# Nanobody design against an HNS binding protein

The site on this HNS binding protein, from an unclassified Studiervirinae phage, poses a mixed chemical problem: a binder must cover nonpolar side chains while accommodating the acidic ones beside them. Every structure and outcome below reflects how a prediction model sees the interface, and none is a laboratory measurement.

Target (possibly a single domain): MSHPKHMTHKFNVSFDLKTVVPLEGAEAALQKIVAHHKENVENKVPVTKQTVFAGLVAEAYETKGIEAAVVELMRFNLREMLKDELSSLFHNTEIKTMSPVTIKVVRD

Starting nanobody, numbered sequentially: EVQLVESGGGLVQPGGSLRLSCAASGGSANLKYGGWFRQAPGKEREFVAAINEYFFYIAYADSVKGRFTISADNSKNTAYLQMNSLKPEDTAVYYCAKLSLLRPPDWGQGTLVTVSS

In silico complex, binder last:
Amino acid sequence: MSHPKHMTHKFNVSFDLKTVVPLEGAEAALQKIVAHHKENVENKVPVTKQTVFAGLVAEAYETKGIEAAVVELMRFNLREMLKDELSSLFHNTEIKTMSPVTIKVVRD
Amino acid sequence: EVQLVESGGGLVQPGGSLRLSCAASGGSANLKYGGWFRQAPGKEREFVAAINEYFFYIAYADSVKGRFTISADNSKNTAYLQMNSLKPEDTAVYYCAKLSLLRPPDWGQGTLVTVSS
């Protein structure tokens, strides 16, 4: 019986993050997203990942306020940032695949 | 890998303005976390400005604050540096960078800015 030349395993990795962001900058970003969403709806811009995201953030802002909107914005930003950072870090390494990043809000 | 190409450098008189552009292409060709650095002859590369759209901040070196403005257009994967009220001490090669929390920066080739009478 020959030995295998490689071993392959899958792992799940999770961790908690605490972020601190400047309120003024976050508010400015939200206002731009809300304005952009309004224009997209008025001009009947085709549905894309970005227009869906803008709609979710704008809805959270309008119905639940600034904190909820920032949370939705941060979930998207963290997912995209980690995808970019980790994909580049793992390129040409023994880490061959990475699932989409999942971001869950952790409350108290 | 990401490739960065700066443009917009040139010769300008003191008090003048220039707008630098940095176009990103290749792999993760976004500049949501990006910056500008500069290097004068015989000096070390120094920080000029950075933008982090993931965490909603912009930072400037004290020497350029109020005169320079960093911005980005993510639909074009392009970052900009608007340089106003230029002074001879702003003369340098300006480098665009894609910044990272986990990896060294990716650098552009640089564009020369000369501020002289």

The nanobody's CDR2 covers a largely nonpolar patch around target Val21, Met74 and Met81, while CDR1 and CDR3 meet the helix bearing target Asp84 and Glu85. Each step edits the reference, the best design so far, which changes only where stated. Edits always name binder residues.

Step 1. Y57S+L99H+S100G. Binder Tyr57 grazes target Pro22, Leu99 grazes target Glu85, and Ser100 hydrogen-bonds to that glutamate. The combination is predicted to impair binding. All three replacements make only marginal contact, so the lost hydrogen bond or glycine's flexibility may be responsible.

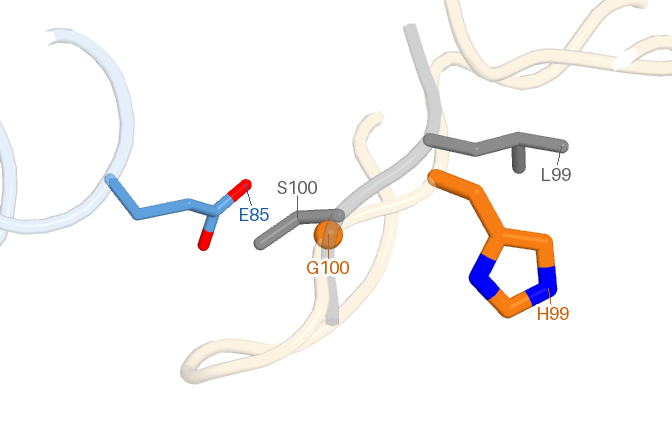
S100G and L99H near target Glu85, with old side chains gray, new ones orange and target residues blue. Here and below, any dashes link polar atoms that lie close in one sampled model; the text goes by what most predictions agree on, which may be fewer bonds.

Step 2. S28K+F56L+L102F. Binder Ser28 hydrogen-bonds to target Asp84, Phe56 lies against target Val21, Gly25, Ala26, Ala29, Leu73 and Met74, and Leu102 holds target Glu85 through packing and a backbone hydrogen bond. The predicted effect on binding is strongly negative. No reliable pose emerges; leucine may underfill the broad patch that the ring covers.

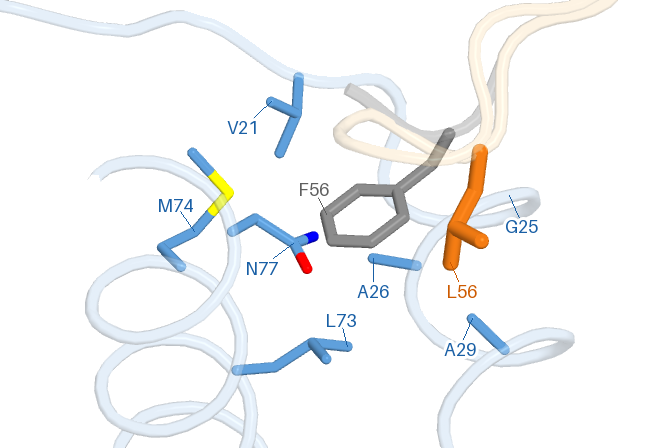
F56L overlaid on the reference pose, near target Val21, Leu73 and Met74.

Step 3. N30L+S100N+L101F. Binder Asn30 brushes target Asp84, Ser100 bonds to target Glu85, and Leu101 rests on target Met81 with a backbone bond to Glu85. Of the reference and this variant, the better predicted binder is the variant. Leu30 packs against target Glu80 and Asp84, and Phe101 adds packing on Glu85. The extra buried surface plausibly outweighs the lost Ser100 bond and binder Phe55's lost contact with Met81. All three edits enter the reference.

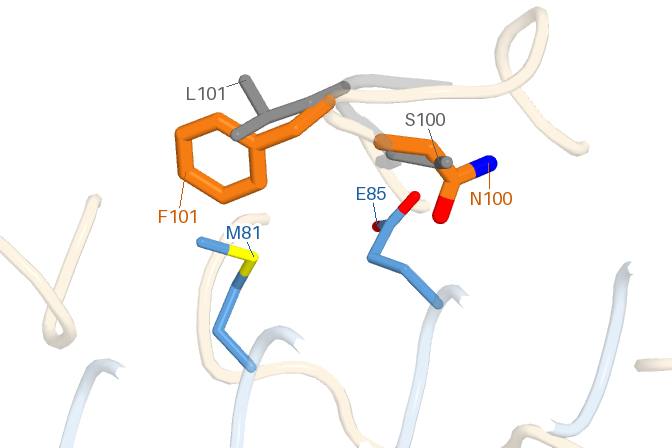
L101F and S100N beside target Met81 and Glu85.

Step 4. L30K+F55L+R103F. Binder Leu30 covers target Glu80 and Asp84, and Phe55 covers target Val21, Met74 and Leu78. Arg103 forms a salt bridge with target Glu85 and lies along Ser88 and Leu89. These edits greatly weaken predicted affinity. The model cannot place the variant confidently, perhaps because a ring and a charge pair disappear together.

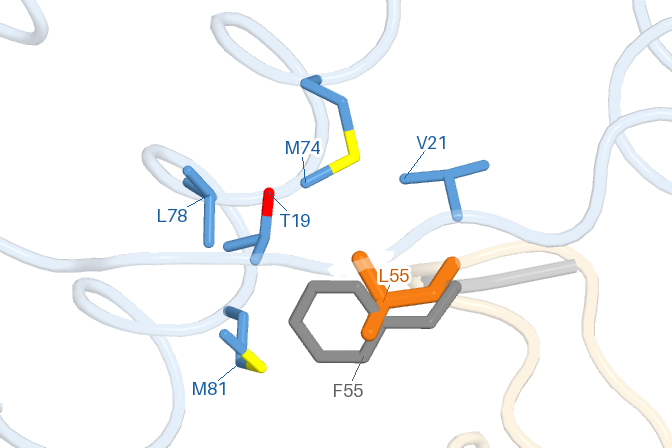
F55L near target Val21, Met74 and Leu78.

Step 5. K98Y+F101L+R103Y. In CDR3, Lys98 and Arg103 pair with target Asp84 and Glu85, and Phe101 sits on target Met81 and Glu85. Versus the reference, the variant is expected to be a far weaker binder. Its pose is uncertain. Leu101 is tolerated in the starting design, so suspicion falls on removing both positive charges facing the acidic helix.

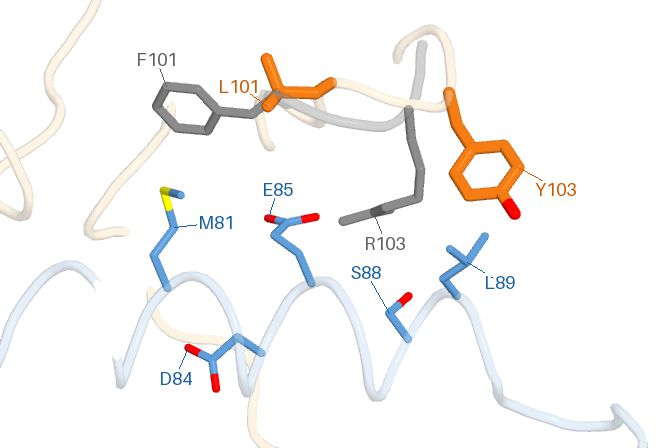
R103Y and F101L near target Met81, Asp84 and Glu85.

Step 6. A29G+Y54N+F101Y. Binder Ala29 skims target Asp84, Tyr54 spans target Asn77, Glu80 and Met81, and Phe101 covers Met81 and Glu85. On this prediction, the edits would make binding much weaker. Tyr101 preserves its predecessor's contacts, but Asn54 retains only a backbone bond to Asn77, and Gly29 and Leu30 lose touch with Asp84. Losing the ring at 54 seems the likeliest cause.

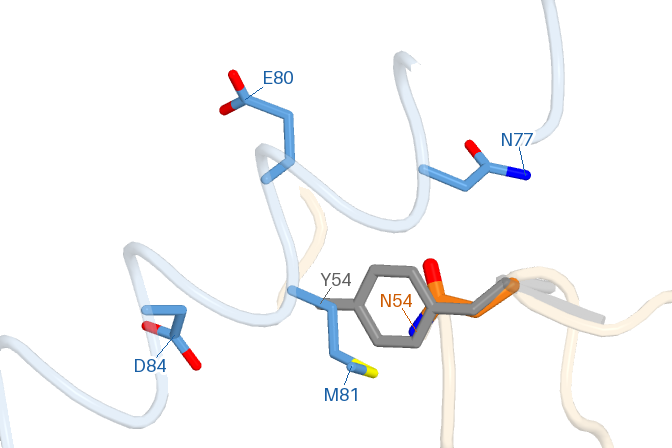
Y54N beside target Asn77, Glu80 and Met81.

Step 7. F55L+F101L+L102Y. Binder Phe55 sits on target Val21, Met74 and Leu78, Phe101 on target Met81 and Glu85, and Leu102 also on Glu85. The set is expected to impair binding severely. No dependable pose is found, possibly because two smaller leucines leave nonpolar target surface uncovered.

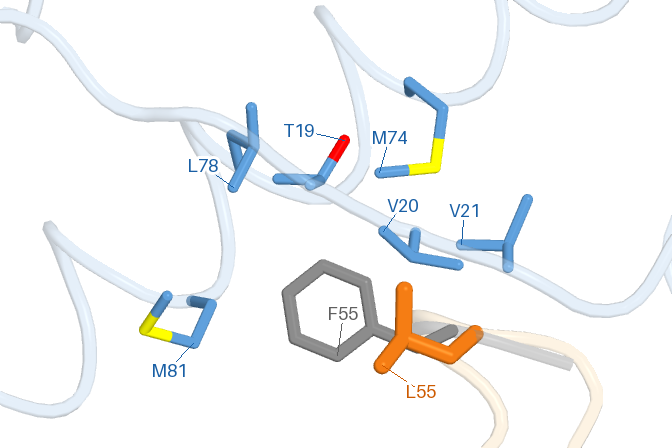
F55L superimposed on the reference pose, near target Val21, Met74 and Leu78.

Step 8. F55Y+Y57D+K98R. Binder Phe55 occupies the nonpolar patch, Tyr57 just reaches target Pro22, and Lys98 pairs with target Asp84. The computed effect on binding is sharply negative. Without a trustworthy pose the cause is unclear, though a hydroxyl and a carboxylate would be costly to bury near that patch.

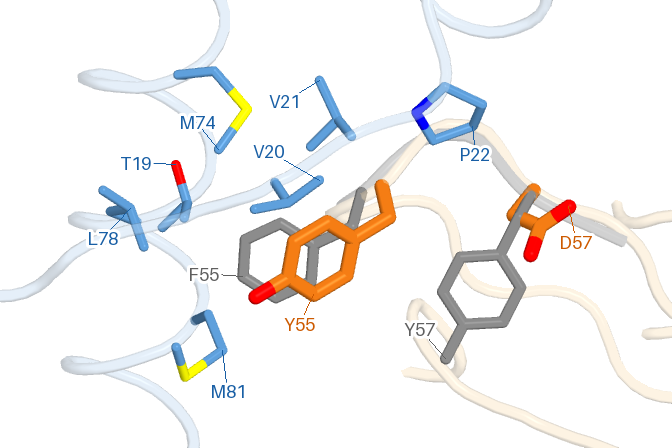
F55Y and Y57D overlaid on the reference pose, near target Val21, Pro22 and Met74.

Step 9. F55I+F56I+L102D. The two binder phenylalanines flank target Val21 and Met74, while Leu102 lies on target Glu85. Of the two designs, the better predicted binder is the reference, by far. The variant has no settled placement. Isoleucines offer less surface than rings, and Asp102 may repel Glu85.

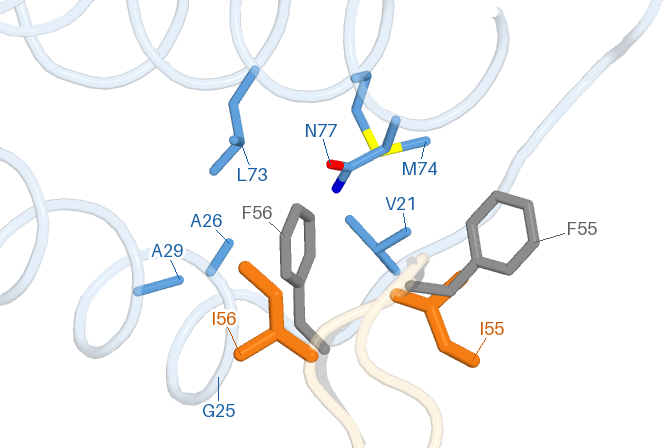
F56I and F55I laid onto the reference pose, near target Val21, Leu73 and Met74.

Step 10. A29Q+L30Q+L102G. Binder Ala29 brushes target Asp84, Leu30 covers target Glu80 and Asp84, and Leu102 grips target Glu85. These edits weaken expected affinity. Gln29 makes only glancing contact and Gln30 hydrogen-bonds to Glu80 and Asp84, but Gly102 disengages and binder Ser28 loses its bond. The new polar contacts apparently fail to compensate.

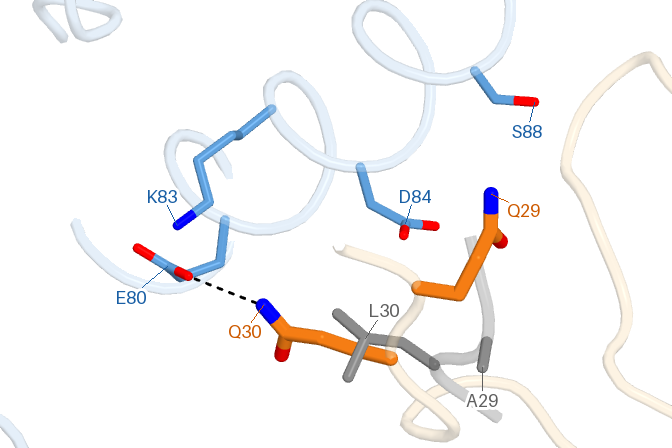
L30Q and A29Q near target Glu80, Asp84 and Ser88.

Step 11. S28H+L30R+Y54M. Binder Ser28 bonds to target Asp84, Leu30 packs beside it, and Tyr54 covers target Asn77, Glu80 and Met81. Against the reference, this variant is predicted to be much the weaker binder. The model finds no convincing pose. Flexible methionine may substitute poorly for a flat ring, though the CDR1 edits could also contribute.

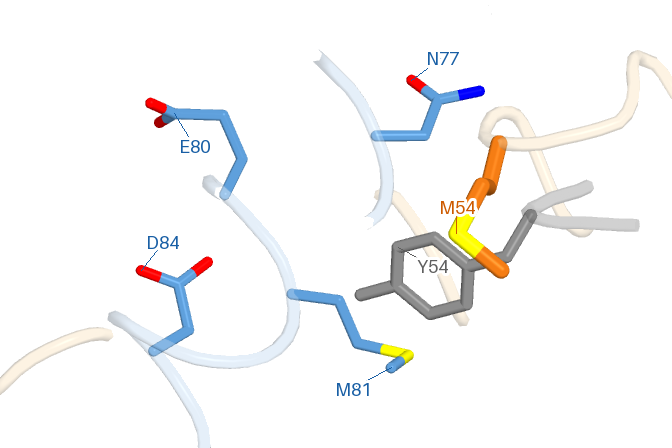
Y54M beside target Asn77, Glu80 and Met81.

Step 12. Y57L+F101L+R103S. Binder Tyr57 skims target Pro22, Phe101 covers target Met81 and Glu85, and Arg103 pairs with Glu85 while contacting Ser88 and Leu89. On this prediction, binding would become far weaker. Placement is again unreliable, and serine presumably cannot replace arginine's charge or reach.

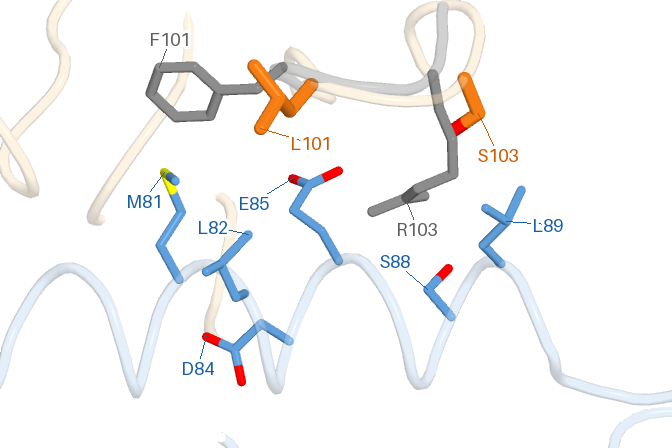
F101L and R103S near target Met81, Glu85 and Ser88.

Step 13. Y54W+K98R+F101Y. Binder Tyr54 spans target Asn77, Glu80 and Met81, Lys98 pairs with target Asp84, and Phe101 covers Met81 and Glu85. The combination is predicted to improve binding. Trp54 keeps the same partners, Tyr101 keeps Met81 and the backbone bond to Glu85, and Arg98 gives up the salt bridge. Binder Phe55 regains Met81, while Arg103 adds packing on Asp84 and a backbone bond to Glu85. The larger indole may fit more snugly, but no edit is tested alone. All three carry into the reference.

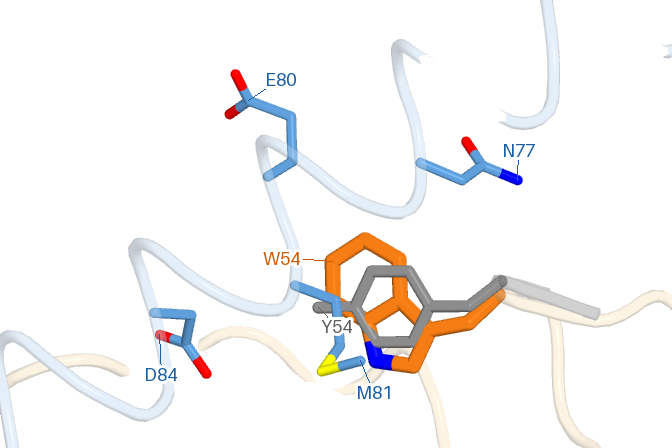
Y54W against target Asn77, Glu80 and Met81.

Step 14. W54L+F56W+N100M. Binder Trp54 lies over target Asn77, Glu80 and Met81, Phe56 fills the patch around target Leu73, and Asn100 grazes target Glu85. The modelled effect on binding is heavily negative. Trp56 adds target Val70 and Met100 packs on Glu85, but Leu54 loses Glu80, and binder Leu30, Phe55 and Arg103 each shed a contact. Shrinking one residue while enlarging another may unsettle CDR2.

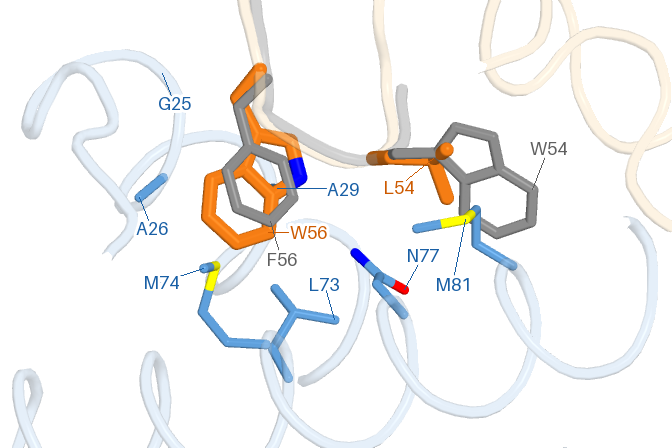
F56W and W54L near target Leu73, Met74, Asn77 and Met81.

Step 15. F55Q+F56Y+R98D. Binder Phe55 and Phe56 cover the nonpolar patch, and Arg98 brushes target Asp84. Between reference and variant, the reference is predicted to bind far better. No credible pose remains, plausibly because polar groups face the patch and a negative charge approaches Asp84.

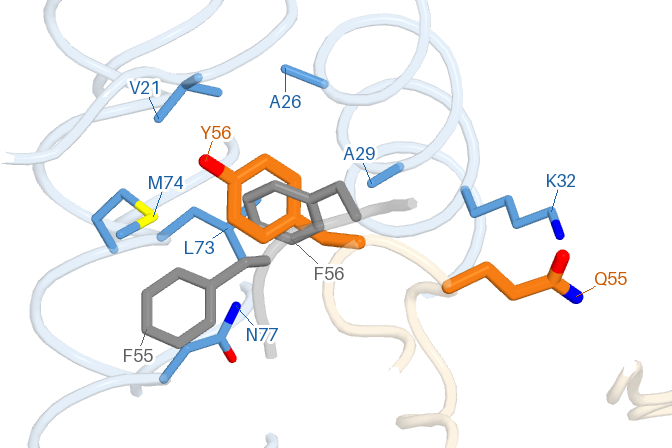
F56Y and F55Q near target Val21, Leu73 and Met74.

Step 16. S28N+L30N+F56I. Binder Ser28 bonds to target Asp84, Leu30 packs against it, and Phe56 lies between target Ala26 and Met74. The edits lower predicted affinity. Asn30 takes over hydrogen bonding to Asp84 from position 28. Ile56 misses target Ala26, Ala29 and Met74, and binder Phe55 trades target Val21 for Thr19, suggesting an underfilled patch.

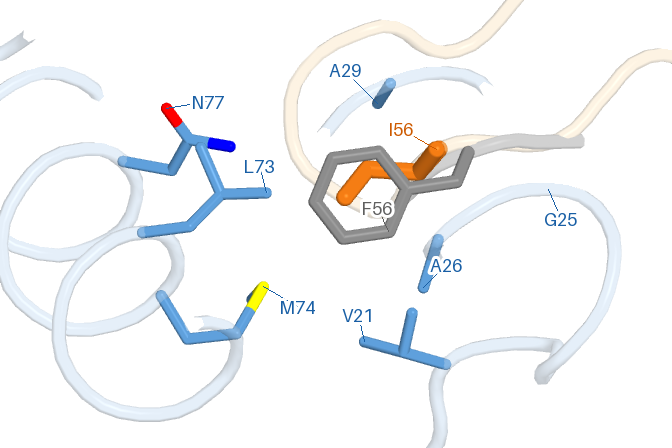
F56I among target Val21, Gly25, Ala26 and Leu73.

Step 17. L30I+F55W+Y101F. Binder Leu30 rests on target Asp84, Phe55 on target Val21, Met74, Leu78 and Met81, and Tyr101 on Met81. Compared with the reference, the variant is expected to be a much weaker binder. Ile30 loses steady contact, Trp55 exchanges Met81 for target Thr19, and Phe101 keeps the same contacts. The indole may fit poorly, though these shifts hardly explain so large a drop.

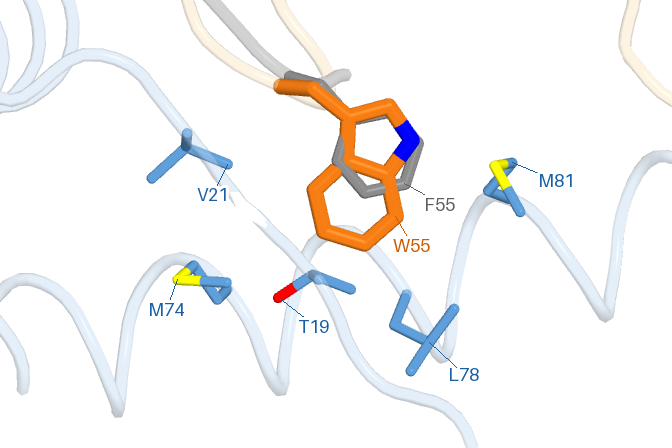
F55W near target Thr19, Val21, Met74 and Met81.

Step 18. L30F+F56L+L102K. Binder Leu30 touches target Asp84, Phe56 covers the patch around target Leu73, and Leu102 packs on target Glu85 and Leu89. On this prediction, the edits would weaken binding greatly. The pose is unresolved, as with F56L in step 2, again suggesting that leucine covers too little, although the accompanying edits could share the blame.

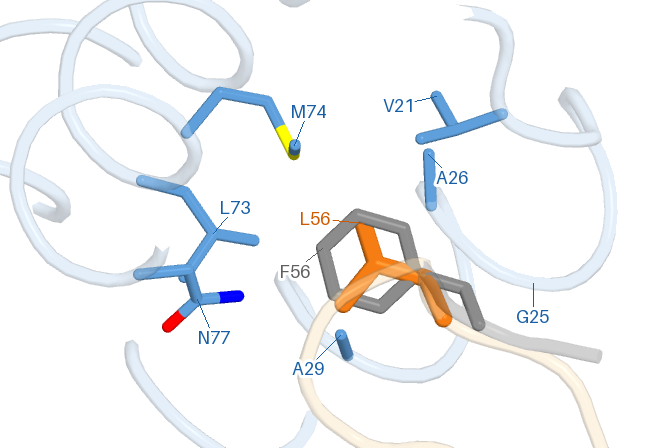
F56L near target Val21, Leu73 and Met74.

The best design is the step 13 variant, carrying N30L+Y54W+K98R+S100N+L101Y relative to the start. It is predicted to bind far better than the start, with a confidently modelled interface.

Final nanobody: EVQLVESGGGLVQPGGSLRLSCAASGGSALLKYGGWFRQAPGKEREFVAAINEWFFYIAYADSVKGRFTISADNSKNTAYLQMNSLKPEDTAVYYCARLNYLRPPDWGQGTLVTVSS

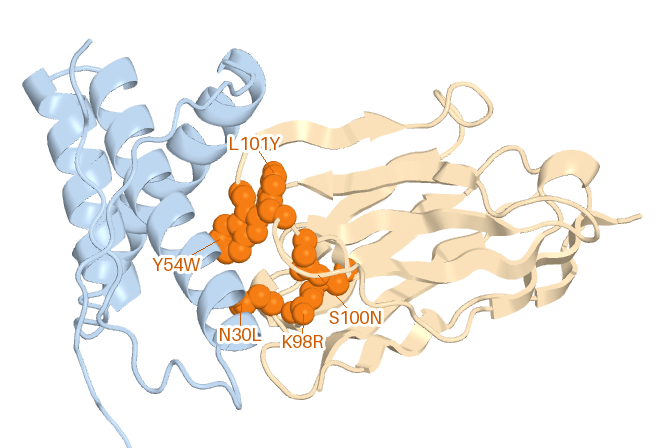
The final complex, with the target pale blue, the binder pale orange and side chains that differ from the start as orange spheres.

Because edits always come in groups, preferences at single positions are inferences. The predictions favor an aromatic CDR2: Trp54 over target Asn77, Glu80 and Met81, with Phe55 and Phe56 on the nonpolar surface around target Val21, Leu73, Met74 and Leu78. In CDR3 they favor an aromatic residue at 101 on target Met81, Leu102 on target Glu85 and Leu89, and Arg103 pairing with target Asp84 and Glu85. In CDR1, a small hydrogen-bonding Ser28 and a nonpolar Leu30 suit target Asp84.

The predictions argue against losing the ring at 54, replacing either phenylalanine at 55 or 56 even with another aromatic, removing Arg103, or bringing negative charge toward the acidic helix.